Mutating an antibody against a Gordonia lipoprotein

The target was the putative host cell surface-exposed lipoprotein Ltp-like HTH region domain-containing protein from Gordonia mangrovi.

Target sequence, possibly a single domain: MMGMSKQGLIRQLSSDAGDGFSVKDATVAVNHIEQQGDVDWNAEAVEAGQAYLDMMGMSRSGLIQQLTSDAGDQFTLEQATYAADQLGV

Starting antibody Fv, numbered sequentially along each chain: VH: EVQLVESGGGLVQPGGSLRLSCAASGFTSIYYITHWVRQAPGKGLEWVASIGNQGSNTYYADSVKGRFTISADTSKNTAYLQMNSLRAEDTAVYYCARLSFPSDETDEPYSYYWGQGTLVTVSS VL: DIQMTQSPSSLSASVGDRVTITCRASQSVSRFLAWYQQKPGKAPKLLIYSAYILQSGVPSRFSGSRSGTDFTLTISSLQPEDFATYYCQQLDSTFATMTFGQGTKVEIK

Predicted starting complex, target first:
Amino acid sequence: MMGMSKQGLIRQLSSDAGDGFSVKDATVAVNHIEQQGDVDWNAEAVEAGQAYLDMMGMSRSGLIQQLTSDAGDQFTLEQATYAADQLGV
Amino acid sequence: EVQLVESGGGLVQPGGSLRLSCAASGFTSIYYITHWVRQAPGKGLEWVASIGNQGSNTYYADSVKGRFTISADTSKNTAYLQMNSLRAEDTAVYYCARLSFPSDETDEPYSYYWGQGTLVTVSS
Amino acid sequence: DIQMTQSPSSLSASVGDRVTITCRASQSVSRFLAWYQQKPGKAPKLLIYSAYILQSGVPSRFSGSRSGTDFTLTISSLQPEDFATYYCQQLDSTFATMTFGQGTKVEIK
Repeated sequence: MMGMSKQGLIRQLSSDAGDGFSVKDATVAVNHIEQQGDVDWNAEAVEAGQAYLDMMGMSRSGLIQQLTSDAGDQFTLEQATYAADQLGV
Repeated sequence: EVQLVESGGGLVQPGGSLRLSCAASGFTSIYYITHWVRQAPGKGLEWVASIGNQGSNTYYADSVKGRFTISADTSKNTAYLQMNSLRAEDTAVYYCARLSFPSDETDEPYSYYWGQGTLVTVSS
Repeated sequence: DIQMTQSPSSLSASVGDRVTITCRASQSVSRFLAWYQQKPGKAPKLLIYSAYILQSGVPSRFSGSRSGTDFTLTISSLQPEDFATYYCQQLDSTFATMTFGQGTKVEIK
């Protein structure tokens, strides 16, 4: 998933109806992908941040708020801050 | 109270033009995207076009590219849909919808807001 | 382009029935899946956003769920005012484009 945080991917892989992973199993799978170096969460945060900036004018604080939102993207503050820095806001 | 009000619909002959307006009021967030969505009589909802909050990032459905232009006047809190080279299949109720994001200065939820629609009839 | 296939296209049910409507995405989609109710002559009314979250003021008999690329709207106990057409709507990850399902008409048996 382009532009997805660790917690976002866990939620995506976890299914309500039991046709995919439990939260525990999704967490194990995502931890494995992370440990193999197959994902760069800072790069994912930059991709998500770029999508916001491509459509909307956002301040640095506005972008960080969107990227860290509990109901939405769920990036860490460090990852959102990194993205804001890389995107020049 | 937030409100979106469409206007500018009417009866027009094929090949004609109309300009729709979507006036927004009561919104406190400055982070939003405006969409035009249409519904032909007895049919489902069809996305038409989108524009970012600063008036420069625009996207169009394939069925309207080259004929319709979305624009915005941010000082008037109004979006527009210029519809040229109209065809019978463009006959629909046209809704504007706003995807609103929370900002630092607001606790408005992430949500979609819709106007009541304006009817466009393209007929000889 | 993401295609949203909604099923069934119509259904008949009695007051008190549990009603389930499914929307299938042609590929994996983000959390930006919404459900709308529309009554004749009215604008669509948002019921559920982010696949799961009930809009303020919407009765708790409505709920949303997800299983892979299948999204489900459930009405736990159908009421007379729930007679309407329901649409799913996906917003792409760049927020630029929307895709709607074709709608499900819910009729009283």

All structures and outcomes here came from computed predictions, with no affinity ever measured.

Round 1 paired heavy Y31->R in CDR-H1 with heavy G52->S in CDR-H2, and the prediction was probably looser binding than the starting template. The tyrosine had rested against target M58 and G62 and hydrogen-bonded to target S59, while the glycine had only grazed target M55. The variant could not be placed reliably, so losing the ring was just one plausible cause. Neither mutation was kept.

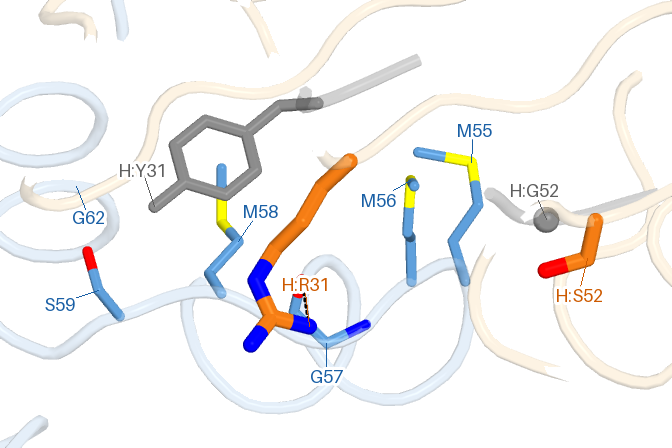
Heavy Y31->R and G52->S near target M55, M58, S59 and G62, with old side chains gray, new ones orange and target residues blue. These views use one predicted model apiece and draw its polar contacts as dashes; the text follows the consensus of the predictions, so the two can differ.

Round 2 made heavy S103->H and D104->T in CDR-H3, and the modelled variant seemed no different as a binder. Histidine skimmed target Q65 as serine had, while threonine gave up the aspartate's backbone hydrogen bond to it. That bond appeared dispensable here, and the template stayed as it was.

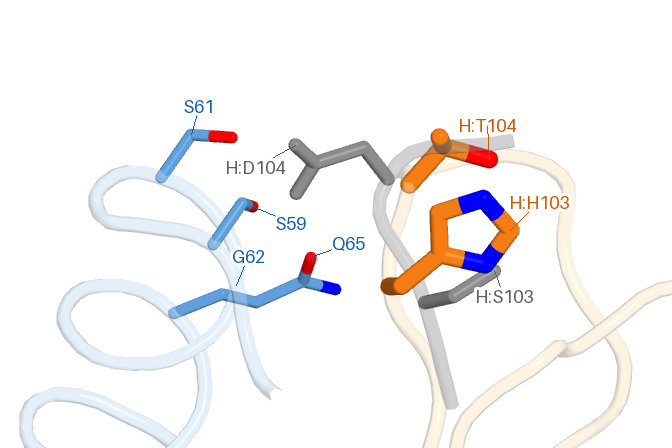
Heavy S103->H and D104->T with target S59, S61, G62 and Q65.

For round 3's variant, heavy Y31->R, I33->Y and D104->N plus light Y52->H, predicted binding deteriorated sharply. Heavy I33 in CDR-H1 had nestled against target M55 and M56, and light Y52 in CDR-L2 had just reached target D16. A bulkier ring may have crowded those methionines, but four mutations and no dependable structure left the cause open. All were dropped.

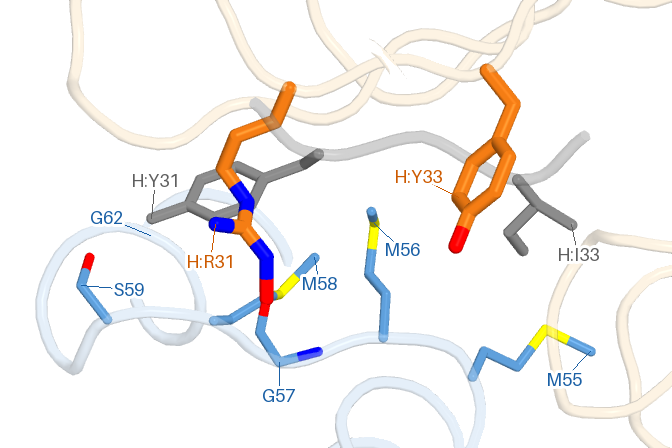
Heavy Y31->R and I33->Y beside target M55 through S59 and G62.

With heavy Y32->I in CDR-H1 and F101->I in CDR-H3, round 4 badly undermined the predicted interaction. Heavy Y32 had hardly met target M56, whereas heavy F101 had lain against target Y52, M56 and Q66. A short, branched isoleucine might not span that patch, although the new arrangement was too uncertain to check. The template stood.

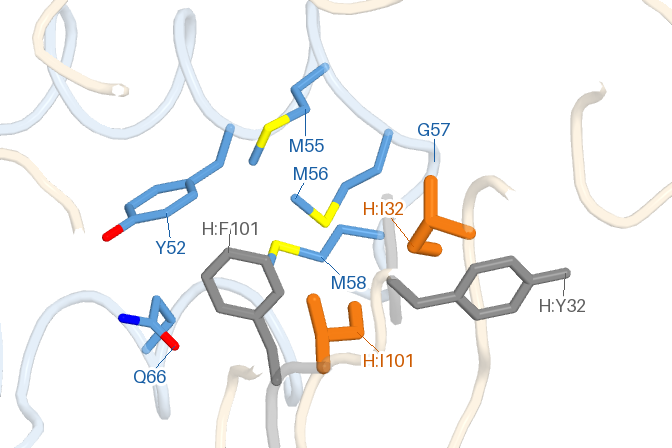
Heavy F101->I and Y32->I near target Y52, M56, M58 and Q66.

Round 5 tried heavy F101->M and P102->T, and predicted binding was probably indistinguishable from the template's. Methionine kept the phenylalanine's partners and added target M58, suggesting that hydrophobic reach mattered more than aromaticity. Where proline had brushed target Q65 and Q66, threonine made a backbone hydrogen bond to the latter. Heavy P109 also bonded to target Q66, but the added contacts brought no clear benefit, and the pair was left behind.

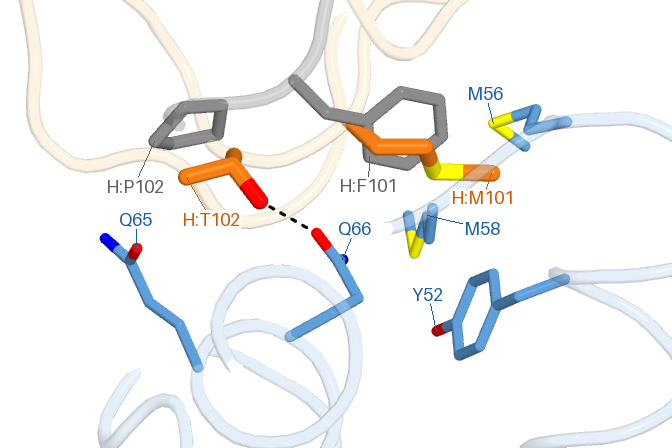
Heavy F101->M and P102->T with target Y52, M56, M58, Q65 and Q66.

Round 6 put heavy N57->R and Y59->W into CDR-H2, giving a seemingly weaker binder when modelled with the target. Both original residues had touched target M55, and the asparagine had hydrogen-bonded to the backbone of target D54. The larger replacements may have lacked room, though no trustworthy structure emerged to show it. They were discarded.

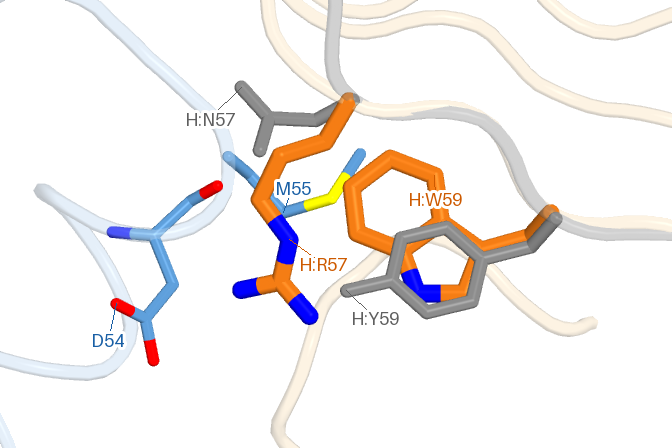
Heavy N57->R and Y59->W, laid onto the template's pose, beside target D54 and M55.

For heavy Y31->F with light Y52->W in round 7, computed binding probably deteriorated, and the template was retained. Phenylalanine preserved the ring but lacked the hydroxyl, the likely source of the hydrogen bonds to target S59. The variant's position was unresolved, however, and the larger tryptophan near target D16 could also have been responsible.

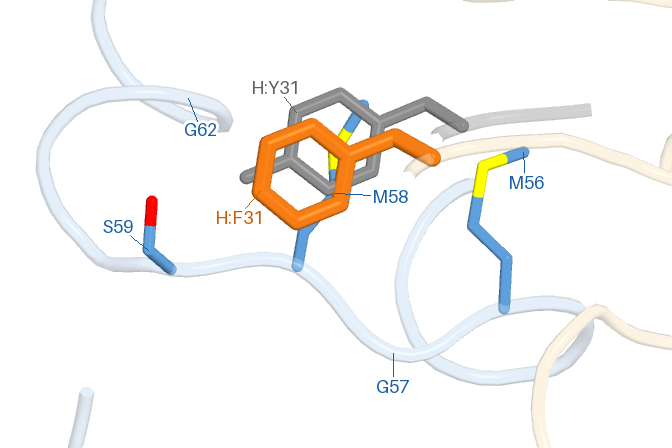
Heavy Y31->F with target M56 through S59 and G62.

Round 8 brought light V29->N in CDR-L1 and A96->L in CDR-L3, which together undermined the predicted interaction. The valine had made only glancing contact with target Q12, and the alanine with target M55. With no reliable model of the variant, those faint contacts did not explain the loss. Both mutations were set aside.

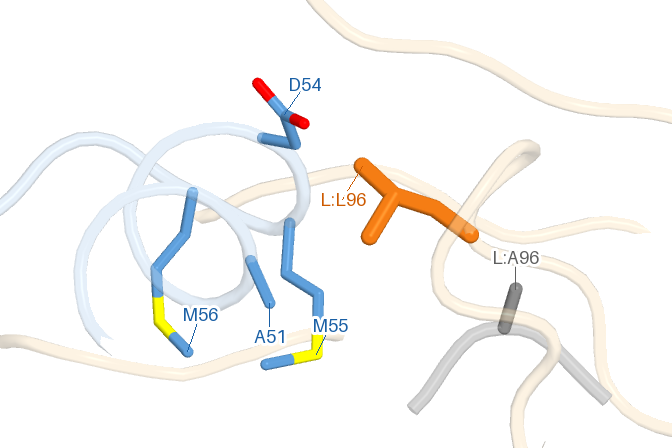
Light A96->L near target A51, D54, M55 and M56.

Round 9 combined heavy D104->E with light R31->K in CDR-L1, and the prediction was probably no change. The longer glutamate kept the backbone bond to target Q65 and added hydrogen bonds to target S59 and S61. Lysine preserved the salt bridge to target D73 but lost arginine's contact with target G72. Gains and losses may have cancelled, and the template remained.

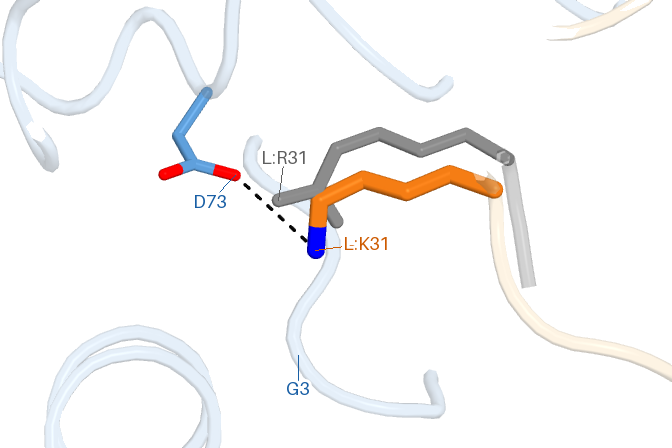
Light R31->K near target G3 and D73, with the template laid onto the new pose.

For round 10's pairing of heavy D104->E with light F95->R in CDR-L3, modelled binding probably improved. The phenylalanine had leaned on target Y52, whereas arginine found no lasting partner, and heavy E104 rested against target Q65 without the earlier backbone bond. The antibody also shifted: light L91 and S93 met target M55, heavy Y59 traded that methionine for a bond to the backbone of target D54, and heavy N53 left target M56. This repositioning may have mattered more than either new side chain's own contacts. The variant became the template.

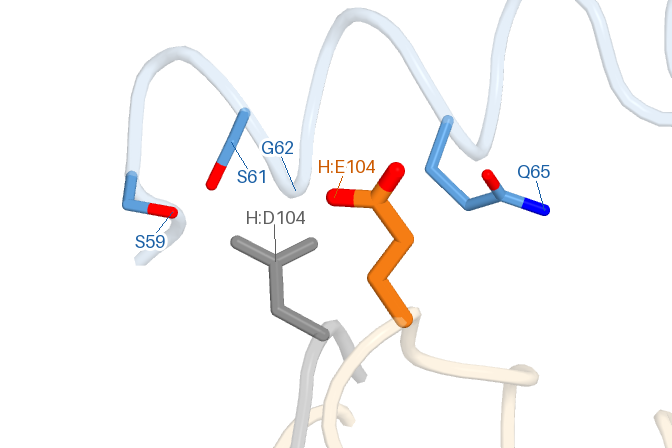
Heavy D104->E with target S59, S61, G62 and Q65.

With heavy G55->N in CDR-H2 and light S93->T in CDR-L3, round 11 reinforced the predicted interaction. The glycine had made no steady contact, but asparagine hydrogen-bonded to the backbone of target L53 and D54 and settled against target M56 and G57. The backbones of heavy Q54 and N55 both bonded to that of target M56, although heavy N53 lost its bond to target G57. Threonine simply kept serine's contact with target M55. An amide suits exposed backbone at a helix end, making asparagine the likelier contributor, though it was not tested alone. Both mutations were carried forward.

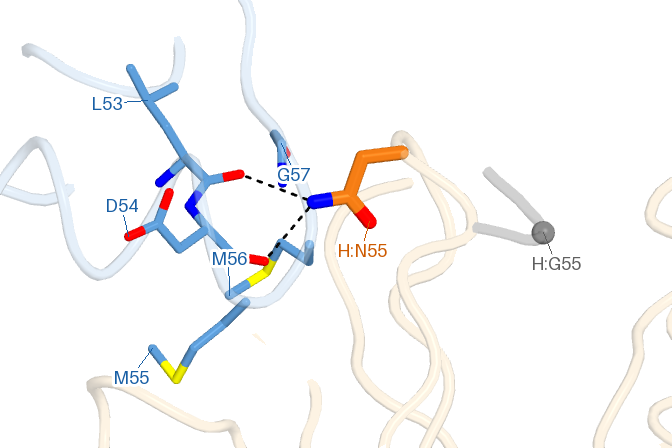
Heavy G55->N beside target L53 through G57, with the previous template laid onto the new pose.

Round 12 made heavy S103->G and light V29->I, Y52->F and T97->S, and the modelled variant seemed a stronger binder. Heavy G103 formed a backbone hydrogen bond to target Q65, which serine had only skimmed, perhaps because glycine let the loop bend more freely. Light F52 gave up tyrosine's hydrogen bond and packing with target R11 and lay against target S15. Light I29 and S97 had no steady contacts. No single mutation could be credited, and all four entered the template.

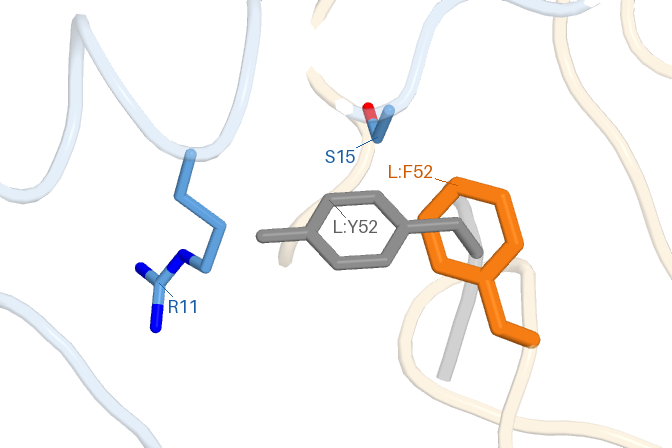
Light Y52->F with target R11 and S15.

For heavy G52->S with light R31->K in round 13, predicted binding fell steeply. Glycine had scarcely touched target M55 and M56, while serine bonded to the backbone of the first and pressed on the second. Meanwhile heavy N55 lost its bonds to target L53 and D54, and heavy Q54 its bond to target M56, suggesting that even a small side chain disturbed CDR-H2. Lysine held the salt bridge to target D73 but lost arginine's contacts with target Y52 and G72. Neither mutation was adopted.

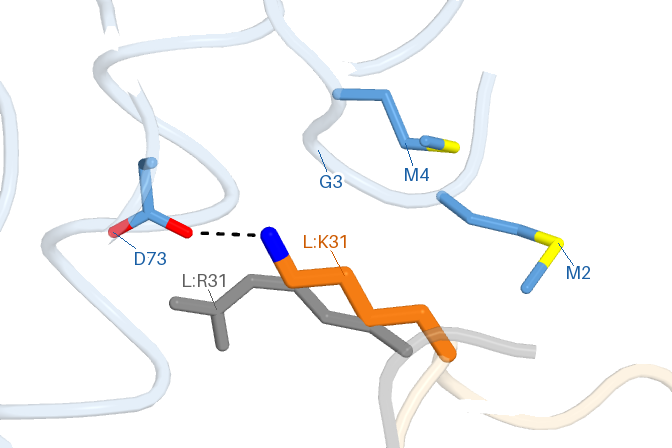
Light R31->K near target M2, G3, M4 and D73, with the template laid onto the new pose.

Round 14 introduced heavy Y31->P and light L91->Y, which severely undermined the computed interaction. Proline removed the ring and hydroxyl that had engaged target M58, S59 and G62, and tyrosine added bulk in CDR-L3 where leucine had met target M55. Either could have hurt, and the complex was too uncertain to separate them. The template was unchanged.

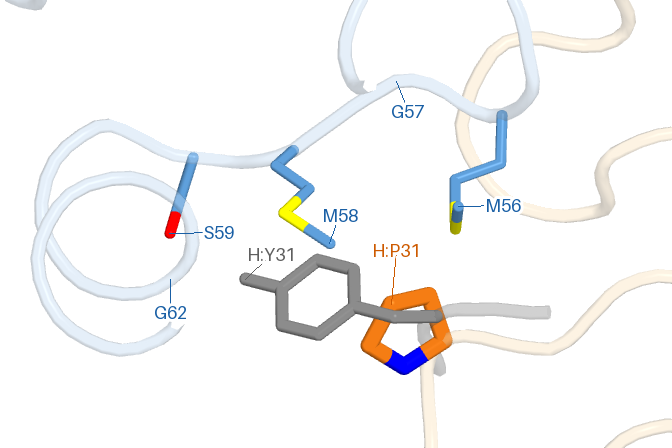
Heavy Y31->P, laid onto the template's pose, near target M58, S59 and G62.

Round 15 tried heavy N55->L and light T93->L, and the prediction was much looser binding. Heavy L55 still touched target M56 and G57 but made none of asparagine's hydrogen bonds, and heavy Q54 and Y59 lost their bonds to the target backbone too. Light L93 kept target M55 and added target A51. Extra hydrophobic contact apparently could not replace the polar network, and the pair was dropped.

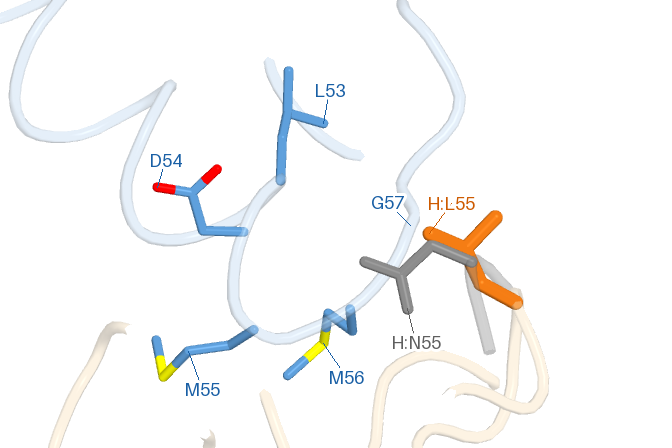
Heavy N55->L beside target L53 through G57.

Round 16's variant, heavy Y31->L with light F32->I in CDR-L1, seemed a far weaker binder when modelled. It removed two aromatic rings, one against target M58 and G62 and the other against target M2, along with the hydroxyl near target S59. Smaller aliphatic groups may have filled these sites poorly, but no credible placement was available to confirm that. The template stayed.

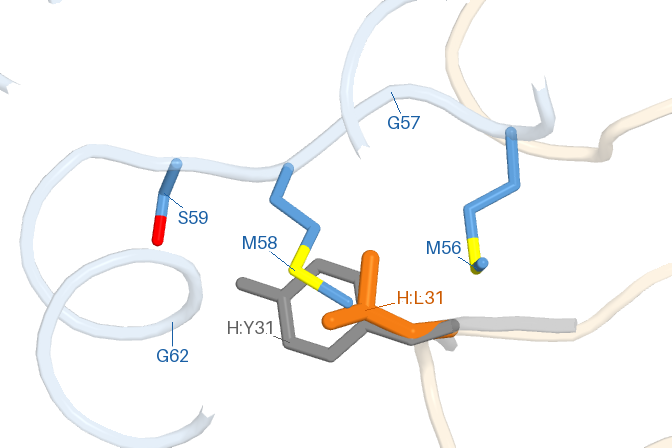
Heavy Y31->L, laid onto the template's pose, near target M58, S59 and G62.

For heavy S100->P and P102->V in round 17, predicted binding probably improved. Neither original CDR-H3 residue had held a steady contact, nor did the new proline. Valine, however, fitted against target Q65, Q66 and A71 and made a backbone hydrogen bond to target Q66. Heavy Y110 also engaged target Q66 and A71, and heavy F101 reached target M55 as light L91 left it. Threonine had made a similar backbone bond in round 5 without a gain, so valine's packing or a loop reshaped by the relocated proline may have mattered. Both mutations joined the template.

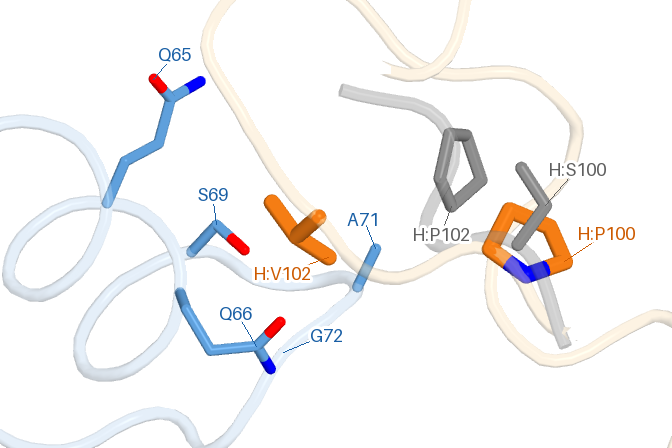
Heavy P102->V and S100->P near target Q65, Q66 and A71, with the previous template laid onto the new pose.

With heavy Y31->I and E104->R, round 18 greatly weakened the predicted interaction. Isoleucine touched only target M56, losing tyrosine's packing against target G57, M58 and G62 and its hydrogen bonds to target S59. Arginine merely grazed target Q65, where glutamate had made a backbone bond. Both losses may have contributed, and neither mutation was kept.

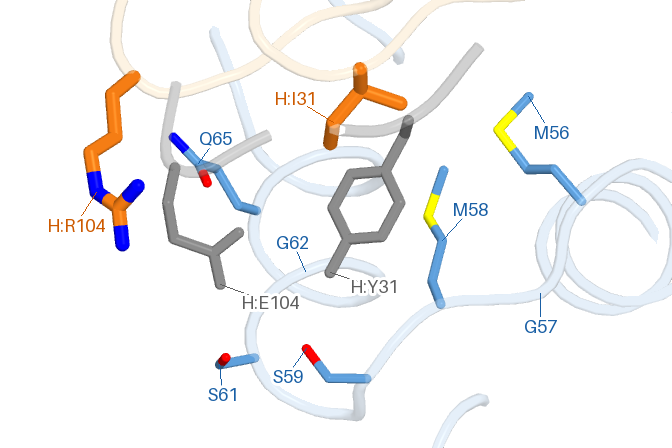
Heavy Y31->I and E104->R with target M56 through S59, G62 and Q65.

The best design was the template from round 17, predicted to bind far better than the start and with a confidently modelled interface. It carried heavy G55->N, S100->P, P102->V, S103->G and D104->E, and light V29->I, Y52->F, S93->T, F95->R and T97->S.

Final sequence: VH: EVQLVESGGGLVQPGGSLRLSCAASGFTSIYYITHWVRQAPGKGLEWVASIGNQNSNTYYADSVKGRFTISADTSKNTAYLQMNSLRAEDTAVYYCARLPFVGEETDEPYSYYWGQGTLVTVSS VL: DIQMTQSPSSLSASVGDRVTITCRASQSISRFLAWYQQKPGKAPKLLIYSAFILQSGVPSRFSGSRSGTDFTLTISSLQPEDFATYYCQQLDTTRASMTFGQGTKVEIK

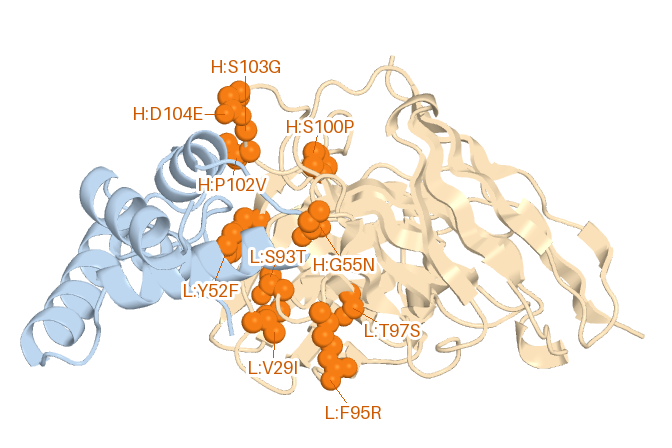
The final complex, with the target pale blue, the antibody pale orange and side chains that differ from the start as orange spheres.

The predictions favored a binder that covered the target's methionines while hydrogen-bonding to the backbone around them. Heavy I33 and F101 supplied hydrophobic cover for target M55 and M56, and methionine seemed a workable substitute at heavy 101. Tyrosine at heavy 31 offered a ring for target M58 and a hydroxyl for target S59. Asparagine at heavy 55, supported by heavy Q54, N57 and Y59, matched the backbone of target L53, D54 and M56. Hydrophobic heavy V102 and aromatic heavy Y110 engaged target Q66 and A71, while light F32 covered target M2 and a positive charge at light 31 paired with target D73.

The predictions disfavored every variant that replaced heavy Y31, as well as those with serine at heavy 52, leucine at heavy 55, isoleucine at heavy 101, or extra bulk around target M55 at heavy 33, 57 and 59 or light 91 and 96. Because the mutations always came in groups, these preferences remained inferences, but added contacts did not appear to be worth breaking the hydrogen bonds of CDR-H2.